The target was a PemK/MazF family toxin of a type II toxin-antitoxin system from Aureimonas.

Target sequence: MLTAISSATLLRRSPSGTAKRTRRATPIFRRGDIVRVPFPFVETNRTRNRPGLVVSNGTTSSRFGLLWVVMITGAGHEPWPEDVDVGPSHADFGLAIPSRIRVAKIAAISASQASLVGQIDKTILDAVMKRVRAIVGLD

Starting minibinder sequence: MFDIEKEIIDGEKYWVLYIENKDGNYLEITTNLDDFGFDESDKEDIEFVMEILYDMAKEMLEEE

In silico complex, binder last:
Amino acid sequence: MLTAISSATLLRRSPSGTAKRTRRATPIFRRGDIVRVPFPFVETNRTRNRPGLVVSNGTTSSRFGLLWVVMITGAGHEPWPEDVDVGPSHADFGLAIPSRIRVAKIAAISASQASLVGQIDKTILDAVMKRVRAIVGLD
Amino acid sequence: MFDIEKEIIDGEKYWVLYIENKDGNYLEITTNLDDFGFDESDKEDIEFVMEILYDMAKEMLEEE
């Protein structure tokens, strides 16, 4: 069941995939990185380039070049119950405006579509991860 | 509890997975099917996407 991994992702990553794995420099993203991605919005049926927080880590993410990216939005929007406030140090993390991390909104996005913006601090990351794990893992 | 809906976002096909735990906490995971080259009418393709997302969630839980 869980070992049936499609080669479709590998075929989409490189035209030279028949010889060996791709050799182009793929950015390595870590949990806690803030990236800019084309984030899909169900509510508007549009994608928008915006910051997001990488929460994925592990073998499957690395193998398929796939990230779980949590939406980051401006703090001027109405807060949702699961939001994590970034606080006054947002600029230190690479965020231009006061921001919230909207844990309820995740996109599974190819790492090739992401670019590094900054990194969140450990305290905020831990709060985000606690919420994500509680929902996906039934903590 | 899981629920899956299909959406068209900027002309591309997406799965939206909705997860709600026993406490009523909620999230959605949006995955672009066209980026994977999947046929949404193909049961094996859909199962593969779900396996990838499930594996990523499971790995996340097992790390800490």

All structures and binding effects described here were predicted by computation rather than measured.

The first step applied L27A+F48L to the starting binder. L27, in its third strand, lay against target A104, I106 and I135, while F48, in its second helix, touched target S6 and F64. The modelled interface was essentially unchanged, and the starting design was kept. A27 reached only target A104, and L48 had no persistent partner. The binder shifted, bringing its I19 to target V136 and its K58 to target L138, which may have offset the lost packing.

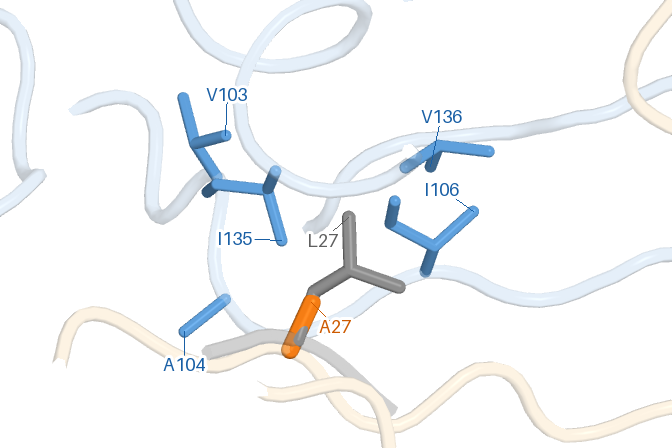
L27A with target V103, A104, I106, I135 and V136; in the close-ups, the old side chain is gray, the new one orange and target residues blue. Only one of the repeated predictions is pictured each time, with dashes for its possible hydrogen bonds; the text follows the consensus of the predictions, so the two can differ.

Step 2 introduced I52D+L53F+E63G. In the binder's second helix, I52 grazed target T60 and L66, and L53 grazed target W68 and A108. Binder E63, beyond the helix, formed a salt bridge with target R31. The modelled interface improved, making this the best design so far. In a shifted pose, F53 rested against target W68, G63 made backbone hydrogen bonds with target R31 and R133, and D52 had no lasting contact. Aromatic packing and a more flexible tail could both have helped, but their contributions were not separated.

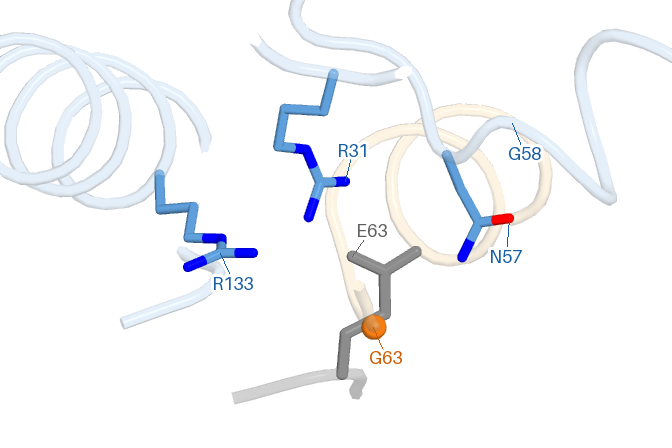
E63G with target R31, N57, G58 and R133.

Step 3 combined V16I+F53L. Binder V16, in the second strand, touched target V42, and binder F53 lay against target W68. The modelled interface deteriorated, so the step 2 design was retained. I16 still met V42, but L53 no longer held W68, and binder M56 lost that contact too. Thinner coverage of the tryptophan was a likely cause, although a cost from V16I could not be excluded.

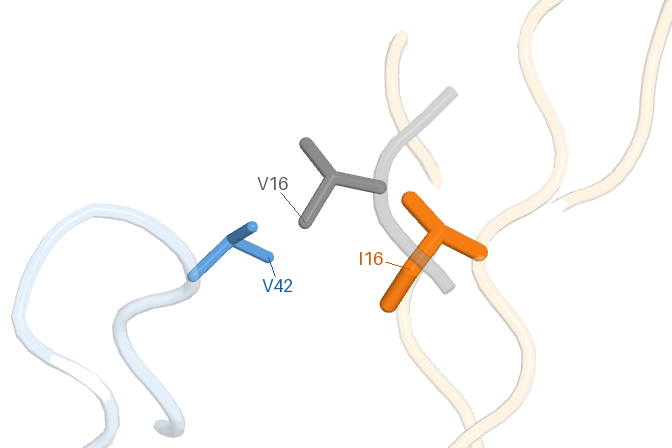
V16I with target V42.

The mutations in step 4 were I9K+D35I. I9, in the binder's first strand, nestled among target P40, V42, N45 and R46, and the binder loop residue D35 touched target L66. This pair caused the modelled interface to deteriorate and was dropped. I35 remained beside L66, while K9 kept much of the packing and hydrogen-bonded to the backbone of target F41. However, neighbouring binder D10 lost its contact with target R46 and a hydrogen bond to target T47. A positive charge near R46 may have unsettled this stretch.

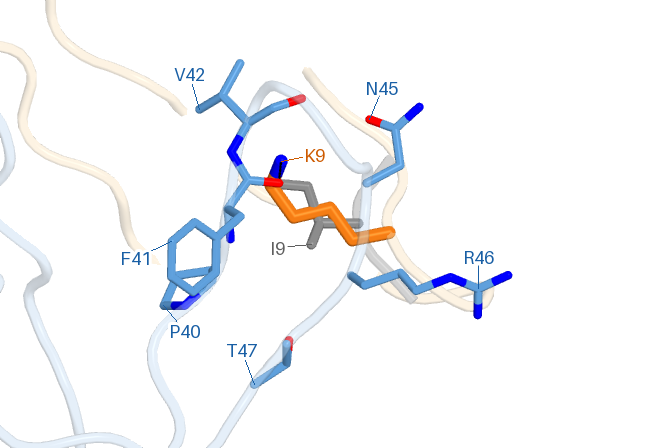
I9K with target P40, F41, V42, N45, R46 and T47.

Step 5 tested I9Q+A57L+E64D. Binder I9 occupied the patch around target P40 and V42, helical A57 faced target W68, and terminal E64 only brushed target R31 and N57. The modelled interface deteriorated sharply, and the mutations were discarded. The variant could not be placed reliably, so its contacts were unknown. A polar side chain at position 9 or crowding at position 57 might have been responsible.

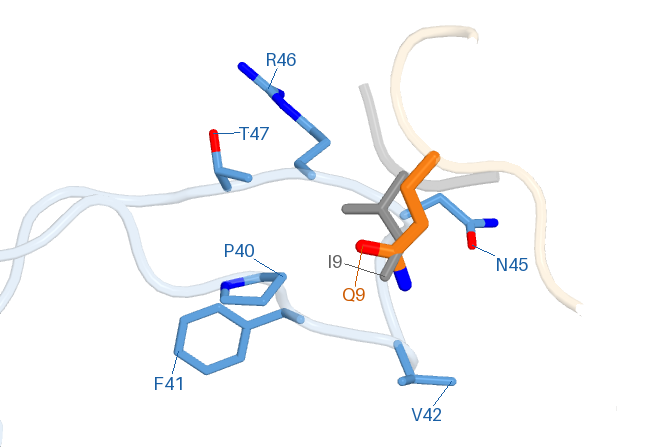
I9Q, laid onto the earlier design's pose, with target P40, F41, V42, N45, R46 and T47.

Step 6 made V16P+F53L+E64K, replacing the binder residues that touched target V42, lay against target W68 and skimmed target R31 and N57, respectively. A large deterioration of the modelled interface left the step 2 design in place. No trustworthy binding arrangement emerged. Proline lacks the amide hydrogen used in strand pairing and may have disrupted the binder's sheet, while F53L again removed the aromatic ring beside W68.

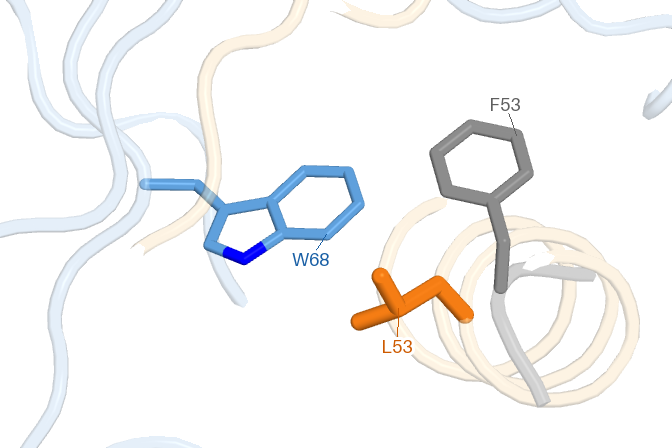
F53L, laid onto the earlier design's pose, with target W68.

In step 7 the binder received N25Q+M60V. N25, in the third strand, hydrogen-bonded to target E82. M60, late in the second helix, contacted target S56, T60, F64 and W68 and made backbone hydrogen bonds with target R31 and N57. The modelled interface improved greatly, and this became the best design so far. Q25 lay against target I135, while V60 kept S56, W68 and the backbone bonds. Binder T31 also engaged target A108, and binder L33 reached target L66. The compact valine may have let the binder seat more closely, though neither mutation was tested alone.

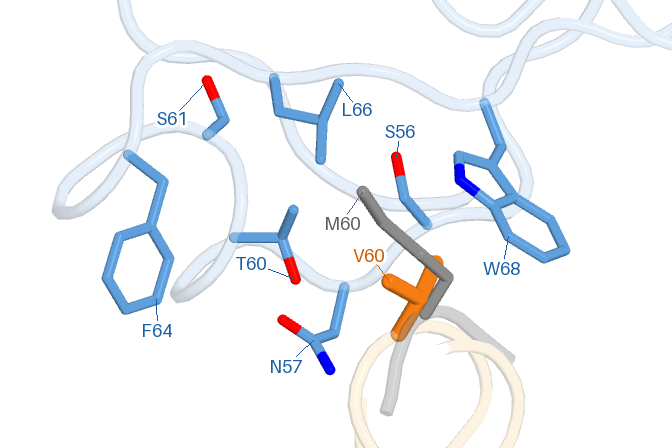
M60V with target S56, N57, T60, S61, F64, L66 and W68.

Step 8 brought together L27F+L33P+F48L. Binder L27 touched target A104, I106 and I135, the loop residue L33 covered target L66, A108, I109 and S110, and F48 by now had no regular partner. The modelled interface deteriorated markedly, and the set was rejected. Neither P33 nor L48 maintained a contact. F27 exchanged target I106 for E82 and V103, and binder N21 and Q25 came away from target I135. Losing the loop's hydrophobic anchor and crowding the strand were both plausible explanations.

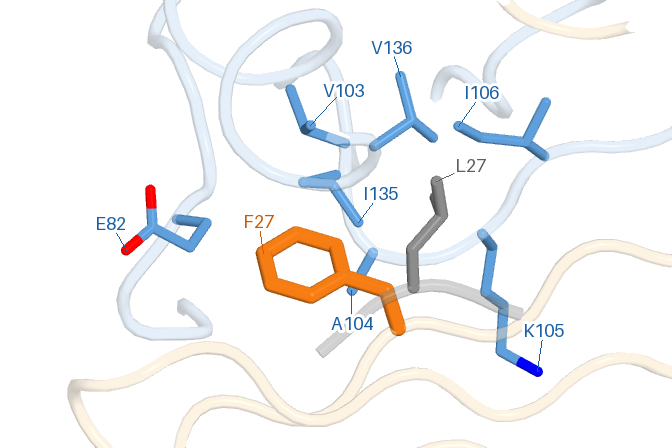
L27F with target E82, V103, A104, K105, I106, I135 and V136.

Step 9 was the single mutation M56Q, at a position in the binder's second helix that touched target W68. The modelled interface held level, and the step 7 design remained the best so far. Q56 left the tryptophan and hydrogen-bonded to target T9, while binder L27 gained target V136. The methionine's packing therefore seemed replaceable.

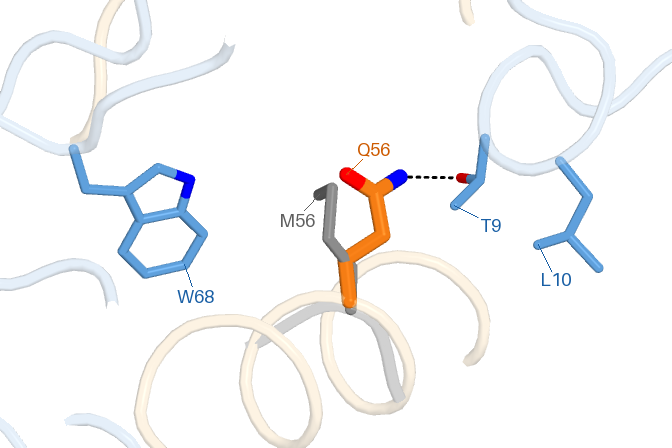
M56Q with target T9, L10 and W68.

Step 10 placed G37D in a binder loop, where the glycine had no sustained contact with the target. No appreciable change in the modelled interface followed, and the mutation was not kept. D37 likewise found no partner, suggesting that this position lay outside the binding surface.

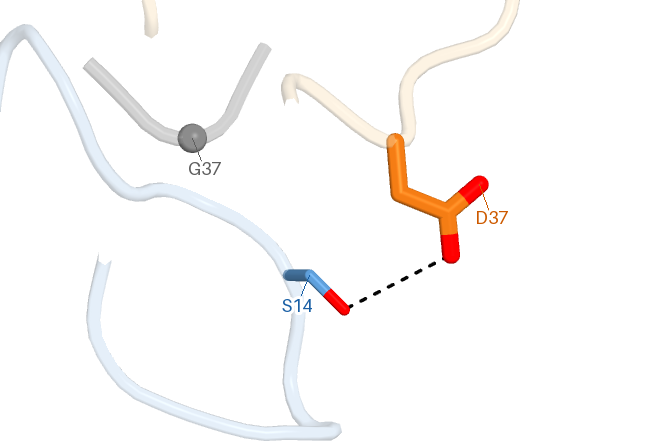
G37D, with the old binder laid onto the new pose, and target S14.

Step 11 comprised D52Y+V60T+E64V. Binder D52 lightly touched target M1, and E64 skirted target R31, N57 and G58. Binder V60 sat against target S56 and W68, with backbone hydrogen bonds to R31 and N57. Here the modelled interface deteriorated, and the step 7 design stood. Y52 reached target L10 and F64, and V64 merely grazed R31. The binder's new T60 kept the packing but lost the bonds to N57, and binder T31 and L33 lost packing against target A108. A polar hydroxyl may have suited position 60 poorly, or the tyrosine may have displaced the helix.

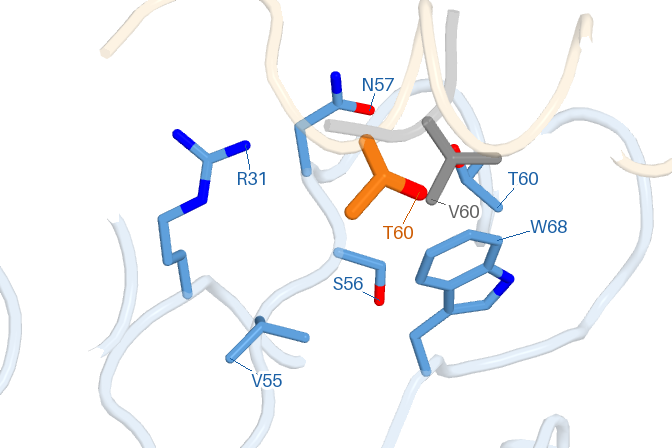
V60T with target R31, V55, S56, N57, T60 and W68.

Step 12 examined Y26M+D34E+D55N. Binder Y26, in the third strand, made glancing contact with target E82, A104 and I135, the loop residue D34 had no stable partner, and helical D55 brushed target M1. The modelled interface stayed much as it was, and none of the mutations was carried forward. M26 still only skimmed A104 and I135, and E34 and N55 held no contacts, consistent with all three positions being peripheral.

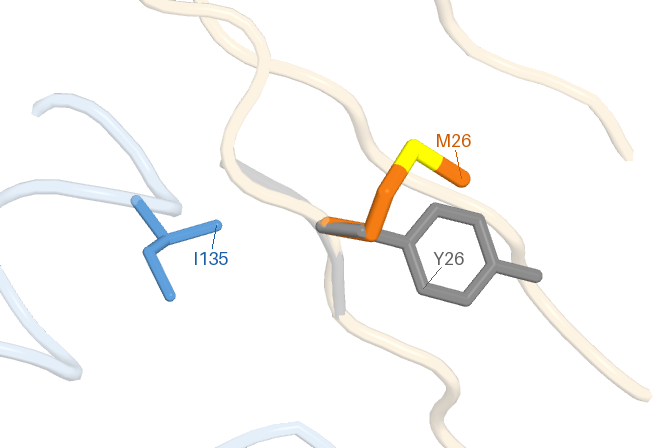
Y26M with target I135.

The next step made Y14E+Y54A+K58P. Binder Y14, in the second strand, rested on target P40, while Y54 and K58, in the second helix, both touched target L138. The modelled interface deteriorated substantially, so the variant was set aside. E14 and A54 lost their partners, although P58 still met L138, and binder T31 separated from target A108. The loss of both aromatic contacts and a proline within the helix could each have contributed.

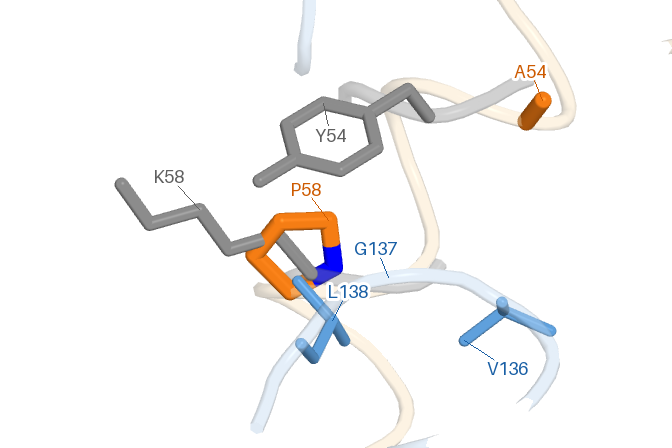
K58P and Y54A with target V136, G137 and L138.

Step 14 introduced E28D alone. E28, in the binder's third strand, paired through its backbone with target A104 and I106, formed a salt bridge with target K105 and lay near the like-charged target E43. The modelled interface improved, and the variant became the best design so far. D28 preserved the pairing and the salt bridge, fitted against K105 and was no longer close to E43. The shorter side chain probably retained the attraction while easing the repulsion. Nearby, binder Q25 engaged target E82 and binder L27 reached target V136.

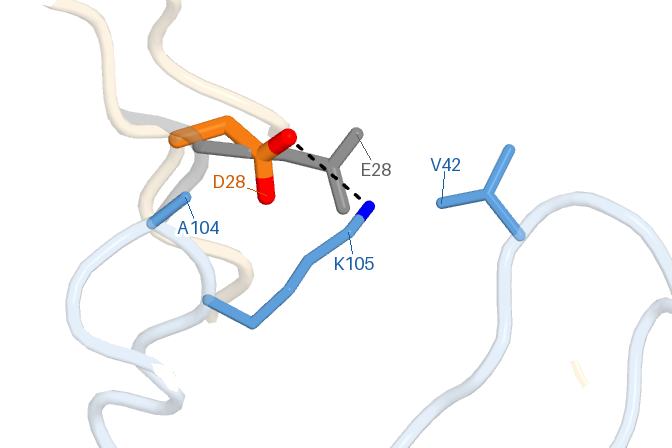
E28D with target V42, A104 and K105.

Step 15 tested A57R, at the helical binder position whose methyl group faced target W68. The result was a severe deterioration of the modelled interface, and the step 14 design was retained. No dependable pose was obtained. Arginine was probably too large for this space as well as charged, and a size limit would also fit the outcome of step 5, which included A57L.

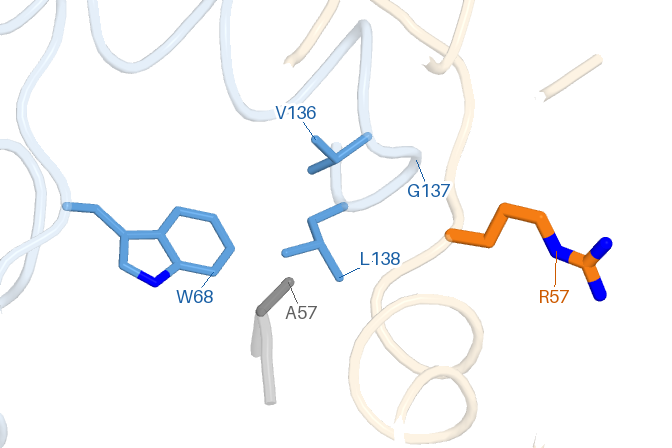
A57R, laid onto the earlier design's pose, with target W68, V136, G137 and L138.

Step 16 made E59D in the binder's second helix, where E59 formed a backbone hydrogen bond with target N57. The modelled interface neither improved nor deteriorated noticeably, and the mutation was not adopted. D59 made the same bond, which evidently depended little on side-chain length.

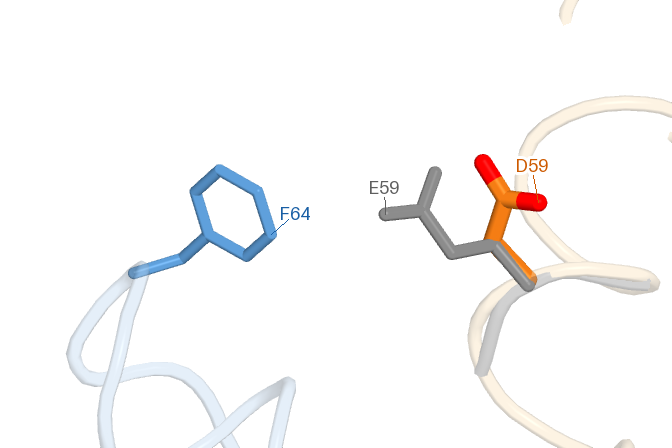
E59D with target F64.

The best design overall came from step 14 and carried N25Q+E28D+I52D+L53F+M60V+E63G. Its modelled interface was greatly improved over the start and was predicted with confidence.

Final sequence: MFDIEKEIIDGEKYWVLYIENKDGQYLDITTNLDDFGFDESDKEDIEFVMEDFYDMAKEVLEGE

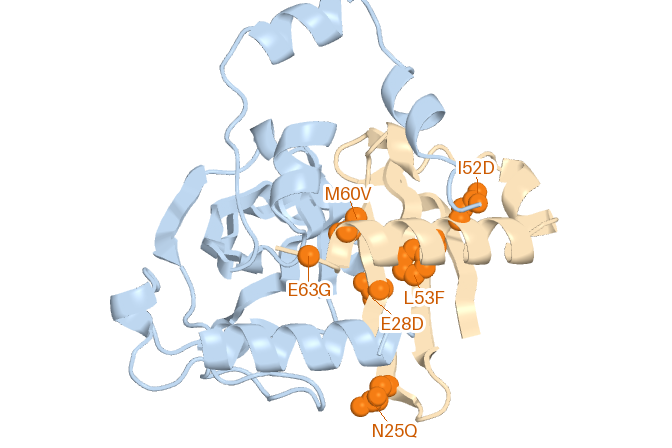
The whole final complex, with the target pale blue, the binder pale orange and side chains that differ from the start as orange spheres.

Taken together, the predictions favored a binder whose third strand paired, through positions 28 and 30, with the backbone of target A104, I106 and A108. A short acidic side chain at binder position 28 suited target K105 while staying clear of target E43. Hydrophobic residues flanked this pairing, with binder I29 on target W68 and I106, and binder L33 on target L66 and A108 to S110. Leucine at binder position 27 covered target I135 and V136, although alanine was tolerated in one combination. On the target patch around P40 and V42, the preferred designs kept binder I9 and Y14, with D10 hydrogen-bonding to target N45 and T47.

Around target W68, the predictions favored an aromatic residue at binder position 53, a small one at 57 and a compact nonpolar one at 60. Binder Y54 and K58 met target L138, and the backbone of the helix end and tail, including G63, engaged target R31, N57 and R133. Binder positions 26, 34, 37, 55, 56 and 59 tolerated the replacements tried. The clearest feature to avoid was a large, charged side chain at position 57. Polar replacements for I9, removal of the aromatic rings at 14, 53 and 54, and prolines at 16, 33 or 58 also appeared unfavorable, though these were tested only alongside other mutations.